Tuning a minibinder against a thioredoxin domain-containing protein

The target is a thioredoxin domain-containing protein from a viral metagenome.

Target sequence: MPALPLLTELRDRAHFAEVLQKNPGLFIVKFGAEWCGPCKKIEGLVHEWFEQTNEKVQCAVIDVDEAFDVYAFLKSKKMVNGIPAILCYEKGNINYVPNDVVIGADPEQVGAFFTRCLSKVM

Starting binder sequence: QNNDNVLGGPDFDRFFDALLDLYERFDARMEAAAARGASPSEEARIFARYERAKRRLIRRFLERQAQ

Co-folded model of the target and the binder:
Amino acid sequence: MPALPLLTELRDRAHFAEVLQKNPGLFIVKFGAEWCGPCKKIEGLVHEWFEQTNEKVQCAVIDVDEAFDVYAFLKSKKMVNGIPAILCYEKGNINYVPNDVVIGADPEQVGAFFTRCLSKVM
Amino acid sequence: QNNDNVLGGPDFDRFFDALLDLYERFDARMEAAAARGASPSEEARIFARYERAKRRLIRRFLERQAQ
């Protein structure tokens, strides 16, 4: 299990802002959906990475069809353009622009993303 | 370009826009129902209608992806 409880909801942009303000080191959020085939391809890989995180990393797994306010906002700002999308926010970044992102289900790109992000706190 | 590594692009954009519009209409109906003092069973029916329409949108999108 990840060191911090996994977040499964981002109710709205106010809640998203609150999460960013409380960021313990990194906030890593995956946007996907249960009906998304590519999302399923990396589900196990992402789970394994999340389980390796320490208490400086807050992880989240969010279904886009249950988080319209946040995902629609990010999409409108061109921060995301599909699913799966995994975004990383570093502590101190209270802006919607992520420090790093990976779009899609390429295992090598997903692994490289986590390696880059976690090197900052681990 | 179709990329089976991601659900995205123009088809996803149209799908997500339709889904967001459906949600906004549902939200408006729920607010109107609350303003009328609607019963829990009426609200459940509004929600059920939304859920059925949402499943249809998802199914249609996925069928297009399988083409």

All structures and binding outcomes here are computed predictions, and none has been measured in an assay.

Trial 1. The binder's loop residue L7 rests against target W35, C36 and P38, and its backbone hydrogen-bonds to that of target I83. What is the expected effect of L7F?

Result: It is expected to enhance binding, and the variant becomes the parent, the best design so far and the base for further mutations. F7 keeps the same partners, so its broader ring probably just covers this nonpolar patch more fully.

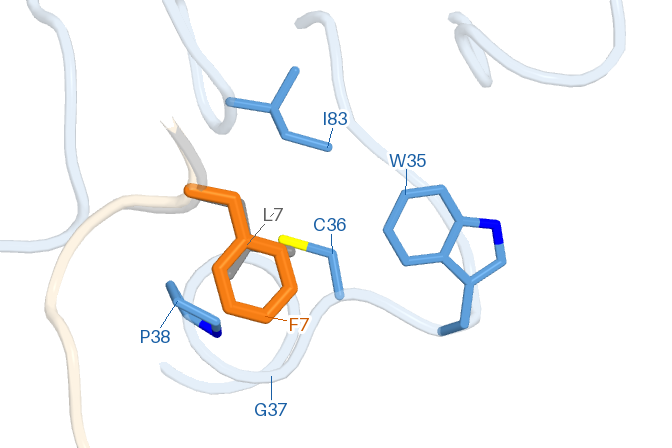
L7F beside target W35, C36, P38 and I83, with the old side chain gray, the new one orange and target residues blue. In every panel, a dashed line is a polar contact in that particular model; the text counts only contacts that most of the models share.

Trial 2. F12, in the binder's first helix, lies against target Y71, K75, G82 and I83, while I58, in the second, touches target W35. Would F12L/I58A raise or lower predicted binding relative to the parent?

Result: It is predicted to lower it sharply. The model cannot place this variant reliably. Both mutations remove nonpolar bulk, and either could be responsible.

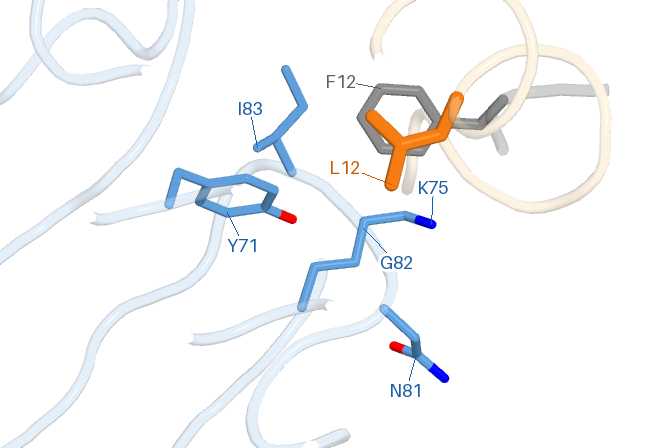
F12L near target Y71, K75, G82 and I83.

Trial 3. Does F12R, which puts a charge among the ring's target neighbors Y71, K75, G82 and I83, improve complementarity?

Result: No, predicted binding worsens greatly, and no dependable binding arrangement emerges. Arginine is probably costly to bury here, especially beside the positive target K75.

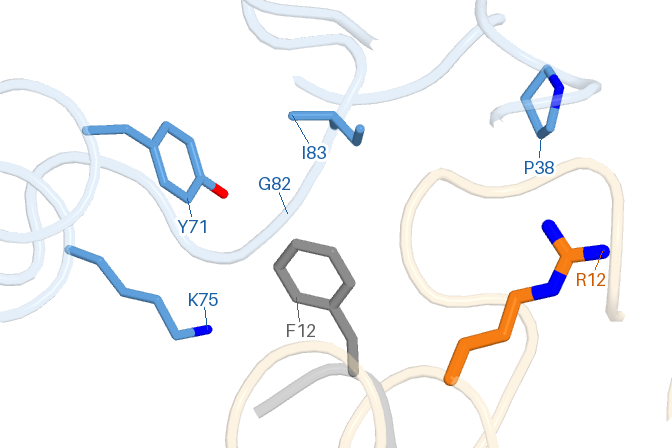
F12R near target Y71, K75, G82 and I83.

Trial 4. F61, in the binder's second helix, leans on target W35. Would F61L be preferred over the parent?

Result: No, neither is predicted to bind appreciably better, so the parent stays. L61 still reaches target W35, suggesting that a ring is unnecessary here, although binder L19 and K54 lose some packing against the target.

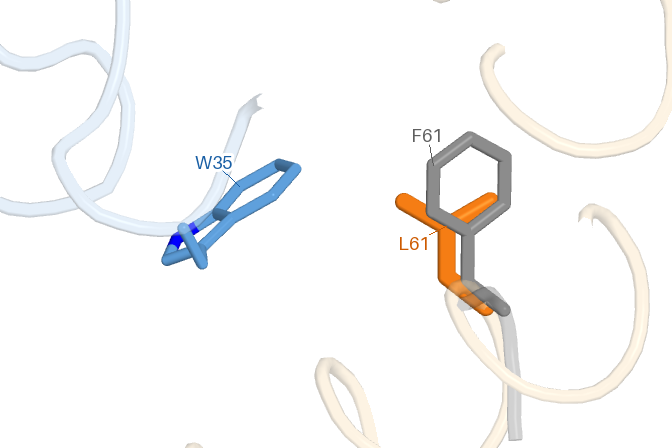
F61L beside target W35.

Trial 5. What happens to predicted affinity when F12Y adds a hydroxyl to the ring lying against target Y71, K75, G82 and I83?

Result: Predicted affinity falls steeply, and the binder's placement becomes uncertain. The site may have neither room nor a hydrogen-bond partner for the extra oxygen.

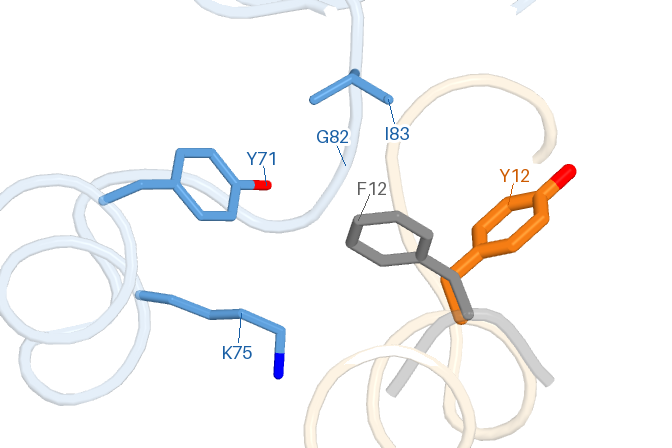
F12Y laid onto the parent's pose, near target Y71, K75, G82 and I83.

Trial 6. In the binder's first helix, F16 touches target V64, F68, Y71, A72 and K75, and L19 touches target F68. Is F16S/L19V likely to hurt the interaction?

Result: Yes, it is predicted to hurt it badly, leaving no trustworthy model of the complex. Two smaller side chains presumably leave this largely nonpolar face poorly covered, though their effects cannot be separated.

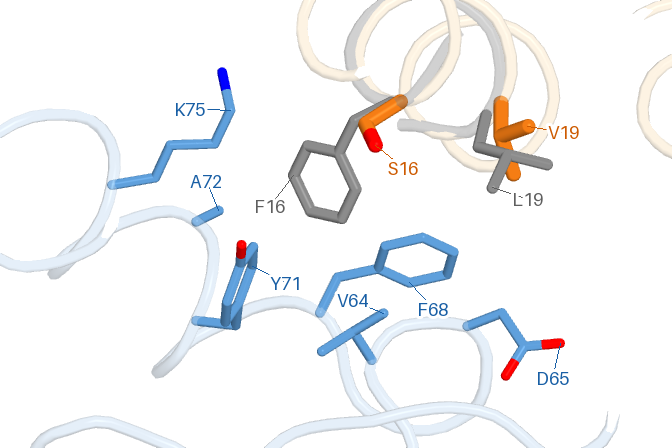
F16S/L19V laid onto the parent's pose, near target V64, F68, Y71, A72 and K75.

Trial 7. In the parent's second helix, K54 forms salt bridges with target D65 and E66, also packing against D65 and hydrogen-bonding to its backbone. Binder F61 touches target W35. What should we expect from K54H/F61M?

Result: It is expected to diminish binding greatly. H54 hydrogen-bonds to target D65 but makes no salt bridge, while M61 finds no lasting contact and binder L62 leaves target W35. A new salt bridge from binder D17 to target K75 does not compensate. Since position 61 tolerated leucine, the lost charge is the likelier cause, but this pair cannot prove it.

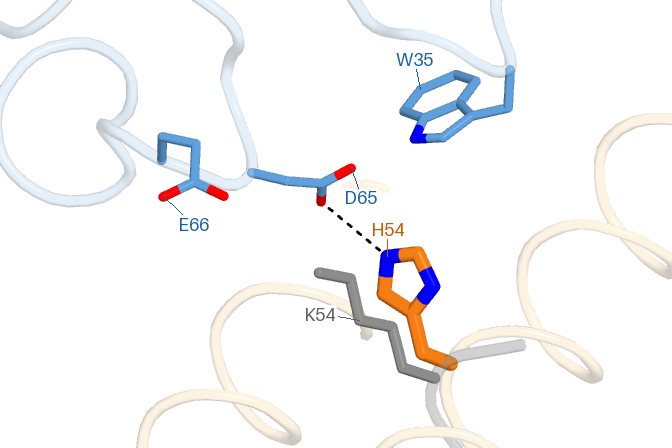
K54H near target W35, D65 and E66.

Trial 8. Binder F12 sits against target Y71, K75, G82 and I83, and binder K54 pairs with target D65 and E66. Would F12S/K54M raise or lower predicted binding?

Result: It is expected to lower it a great deal, and the model settles on no convincing complex. The ring and the charge disappear together, so neither can be singled out.

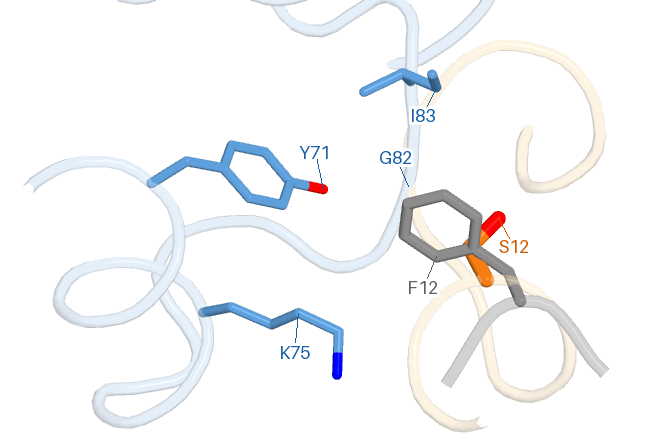
F12S laid onto the parent's pose, near target Y71, K75, G82 and I83.

Trial 9. R55, in the binder's second helix, has no consistent contact with the target. Does R55A improve the fit?

Result: Yes, predicted binding improves, and this variant becomes the parent. A55 makes no consistent contact either, so the interface does not explain the gain. Alanine may help the helix, or relieve repulsion among the binder's nearby positive charges.

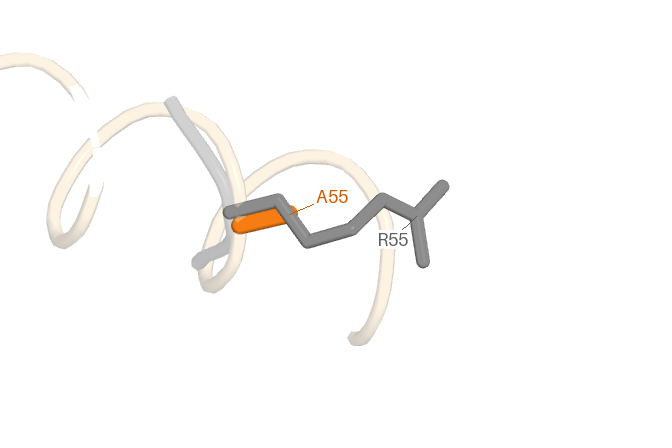
R55A, with no target residue close enough to be drawn.

Trial 10. Binder F16 spans target V64, F68, Y71, A72 and K75. Would F16M be preferred over the parent?

Result: No, the parent is predicted to bind far better. M16 reaches only target V64 and Y71. Binder F12 also loses target K75, and binder K54 its salt bridge to target D65. Nonpolar character alone seems insufficient where a broad ring touched so many neighbors.

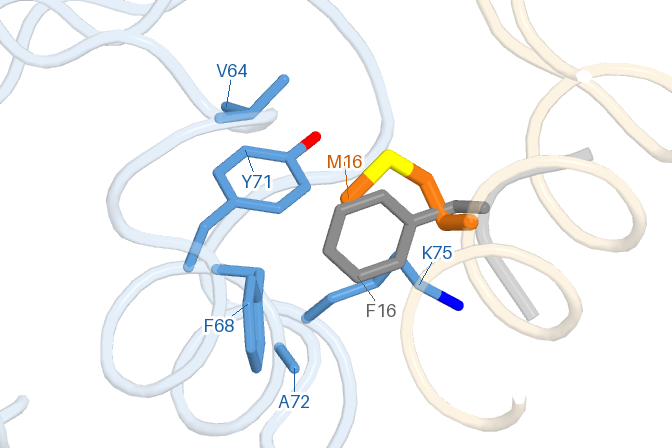
F16M near target V64, F68, Y71, A72 and K75.

Trial 11. In the binder's loop, N5 hydrogen-bonds to target K41 and meets target A105 through both packing and a backbone hydrogen bond. Binder G8 only grazes target N81 and G82. What happens to predicted affinity with N5Y/G8S?

Result: Predicted affinity rises, and both mutations pass into the new parent. Y5 gives up target K41, keeps A105 and adds packing against D106, while S8 remains marginal. Binder F7 now packs against target I83, though a few contacts lapse, including binder F12 with target Y71. Tyrosine's larger surface is a plausible cause, but serine could also help by stiffening the loop.

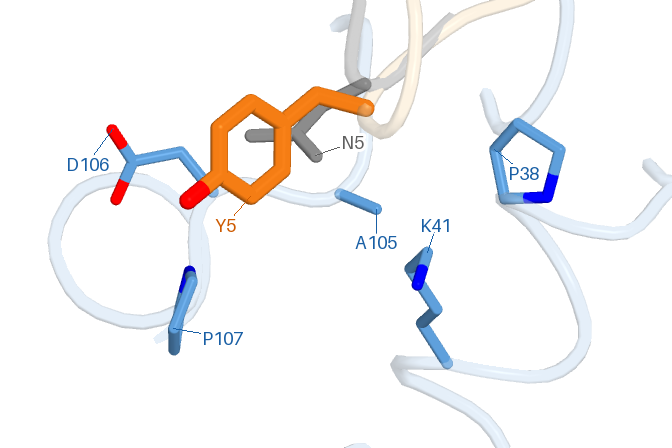
N5Y near target K41, A105, D106 and P107.

Trial 12. Binder F12 now touches target K75, G82 and I83. Is F12S on its own likely to hurt the interaction?

Result: Yes, it is predicted to do severe harm, and the binder has no well-defined position. Serine probably leaves a gap. Together with the arginine and tyrosine results, this suggests a site that selects closely for phenylalanine's shape and nonpolar character.

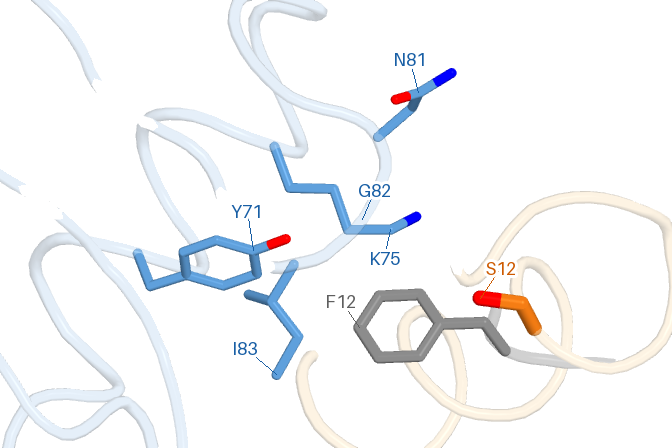
F12S near target Y71, K75, G82 and I83.

Trial 13. In the binder's loop, D4 brushes target P38 and K41, and Y5 lies against target A105 and D106. What is the expected effect of D4V/Y5R?

Result: It is expected to have essentially no effect, so the parent stays. V4 packs against target P38, and its backbone hydrogen-bonds to target K41. R5 forms a salt bridge with target D106 and keeps the backbone bond to A105, but loses the packing there. Gains and losses may cancel: new contacts need not mean a better design.

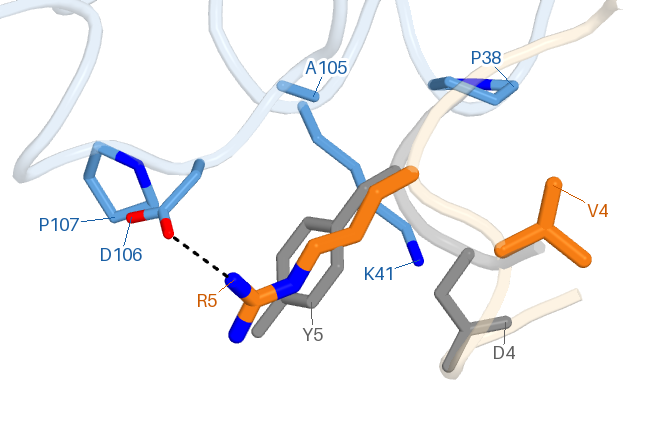
D4V/Y5R near target P38, K41, A105 and D106.

Trial 14. Binder F61 rests on target W35. Would F61Y raise or lower predicted binding?

Result: Neither; predicted binding is about unchanged, and the parent is kept. Y61 has no persistent target contact, which suggests that this position contributes little.

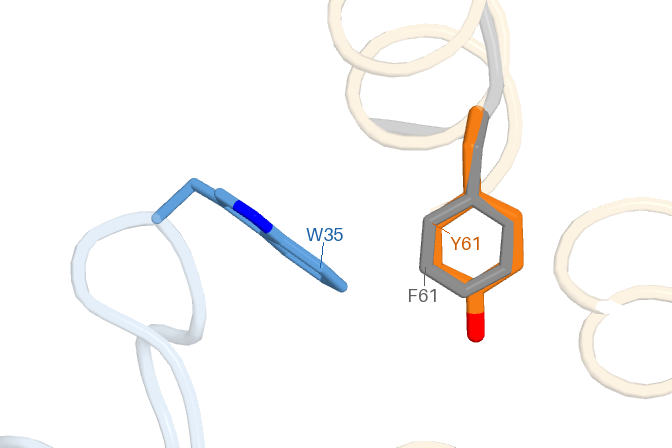
F61Y near target W35.

Trial 15. L62, in the binder's second helix, also touches target W35. Does L62M improve complementarity?

Result: No, predicted binding worsens. M62 still meets target W35, and binder F12 and K54 even regain contacts, so the contacts do not account for the decline. Methionine's greater flexibility may be a cost.

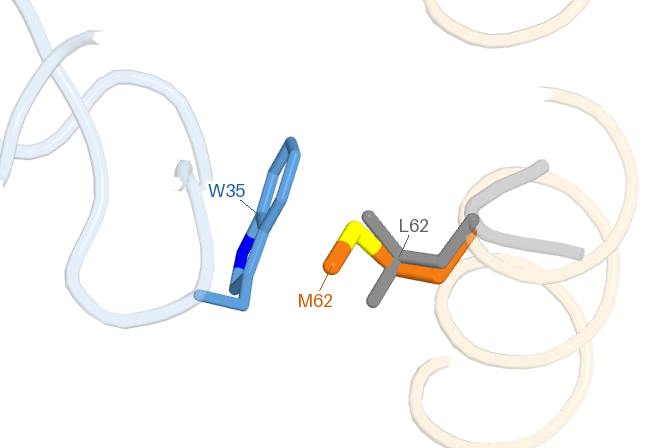
L62M beside target W35.

Trial 16. Binder F7 covers target W35, C36, P38 and I83, with a backbone hydrogen bond to I83. Would F7E be preferred over the parent?

Result: No, the parent is predicted to bind much better. E7 keeps the backbone bond and touches target C36 and P38, but loses packing against W35 and I83. Binder L62 also parts from target W35. A carboxylate probably suits this patch poorly, whereas leucine and especially phenylalanine offer it nonpolar surface.

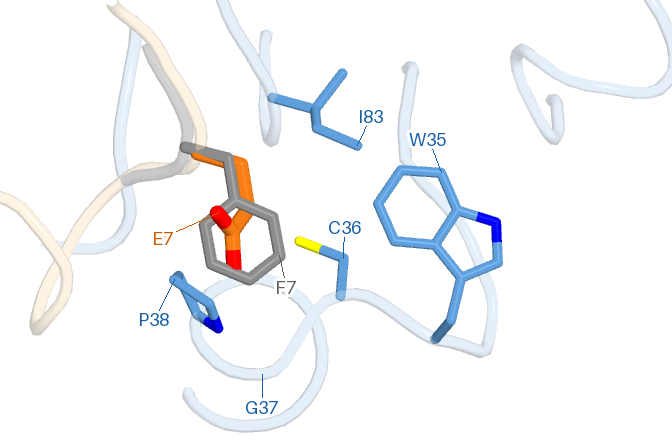
F7E near target W35, C36, P38 and I83.

Trial 17. Y23, in the binder's first helix, meets target F68. What happens to predicted affinity when Y23W is introduced?

Result: Predicted affinity holds about steady, and the parent stays. W23 touches the same residue, so the larger ring apparently finds nothing more to cover.

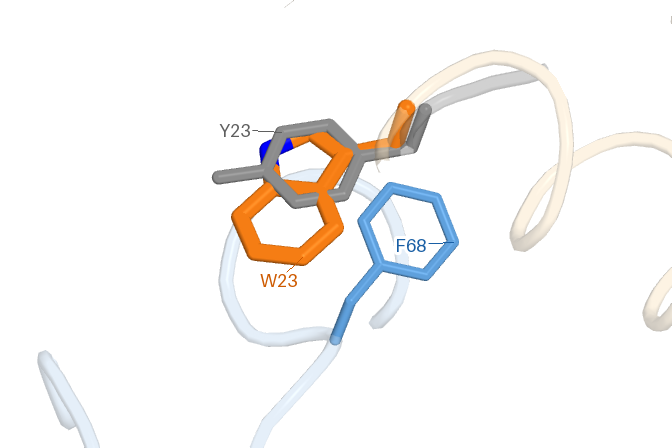
Y23W beside target F68.

The best design overall is the parent from trial 11, carrying N5Y/L7F/G8S/R55A. It is predicted to bind far better than the starting design, with a confidently modelled interface.

Final binder sequence: QNNDYVFSGPDFDRFFDALLDLYERFDARMEAAAARGASPSEEARIFARYERAKARLIRRFLERQAQ

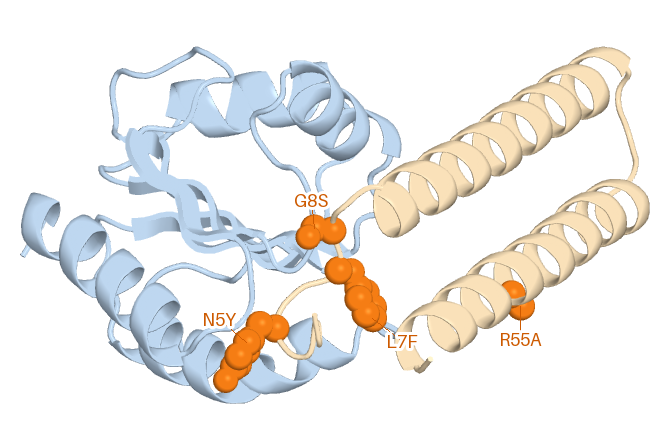
The final complex, with the target pale blue, the binder pale orange and side chains that differ from the start as orange spheres.

What does this target want from a binder? The predictions favor phenylalanine at three binder positions: 7, over target W35, C36, P38 and I83; 12, against target K75, G82 and I83; and 16, across target V64, F68, Y71, A72 and K75. They disfavor glutamate at 7, methionine at 16 and every replacement tried at 12, even tyrosine.

Around these anchors, the best model uses backbone hydrogen bonds from binder positions 5 and 7 to target A105 and I83. Binder F15, I58, F61 and L62 surround target W35, and binder L19, L20 and Y23 cover target F68. Salt bridges join binder D13 to target K75 and binder K54 to target D65. Keeping that lysine looks prudent, although it was never mutated alone.

The predictions also favor leucine over methionine at binder position 62, alanine over arginine at 55, and Y5 together with S8. They leave more freedom at the edges, accepting V4 with R5, tryptophan at 23, and leucine or tyrosine at 61.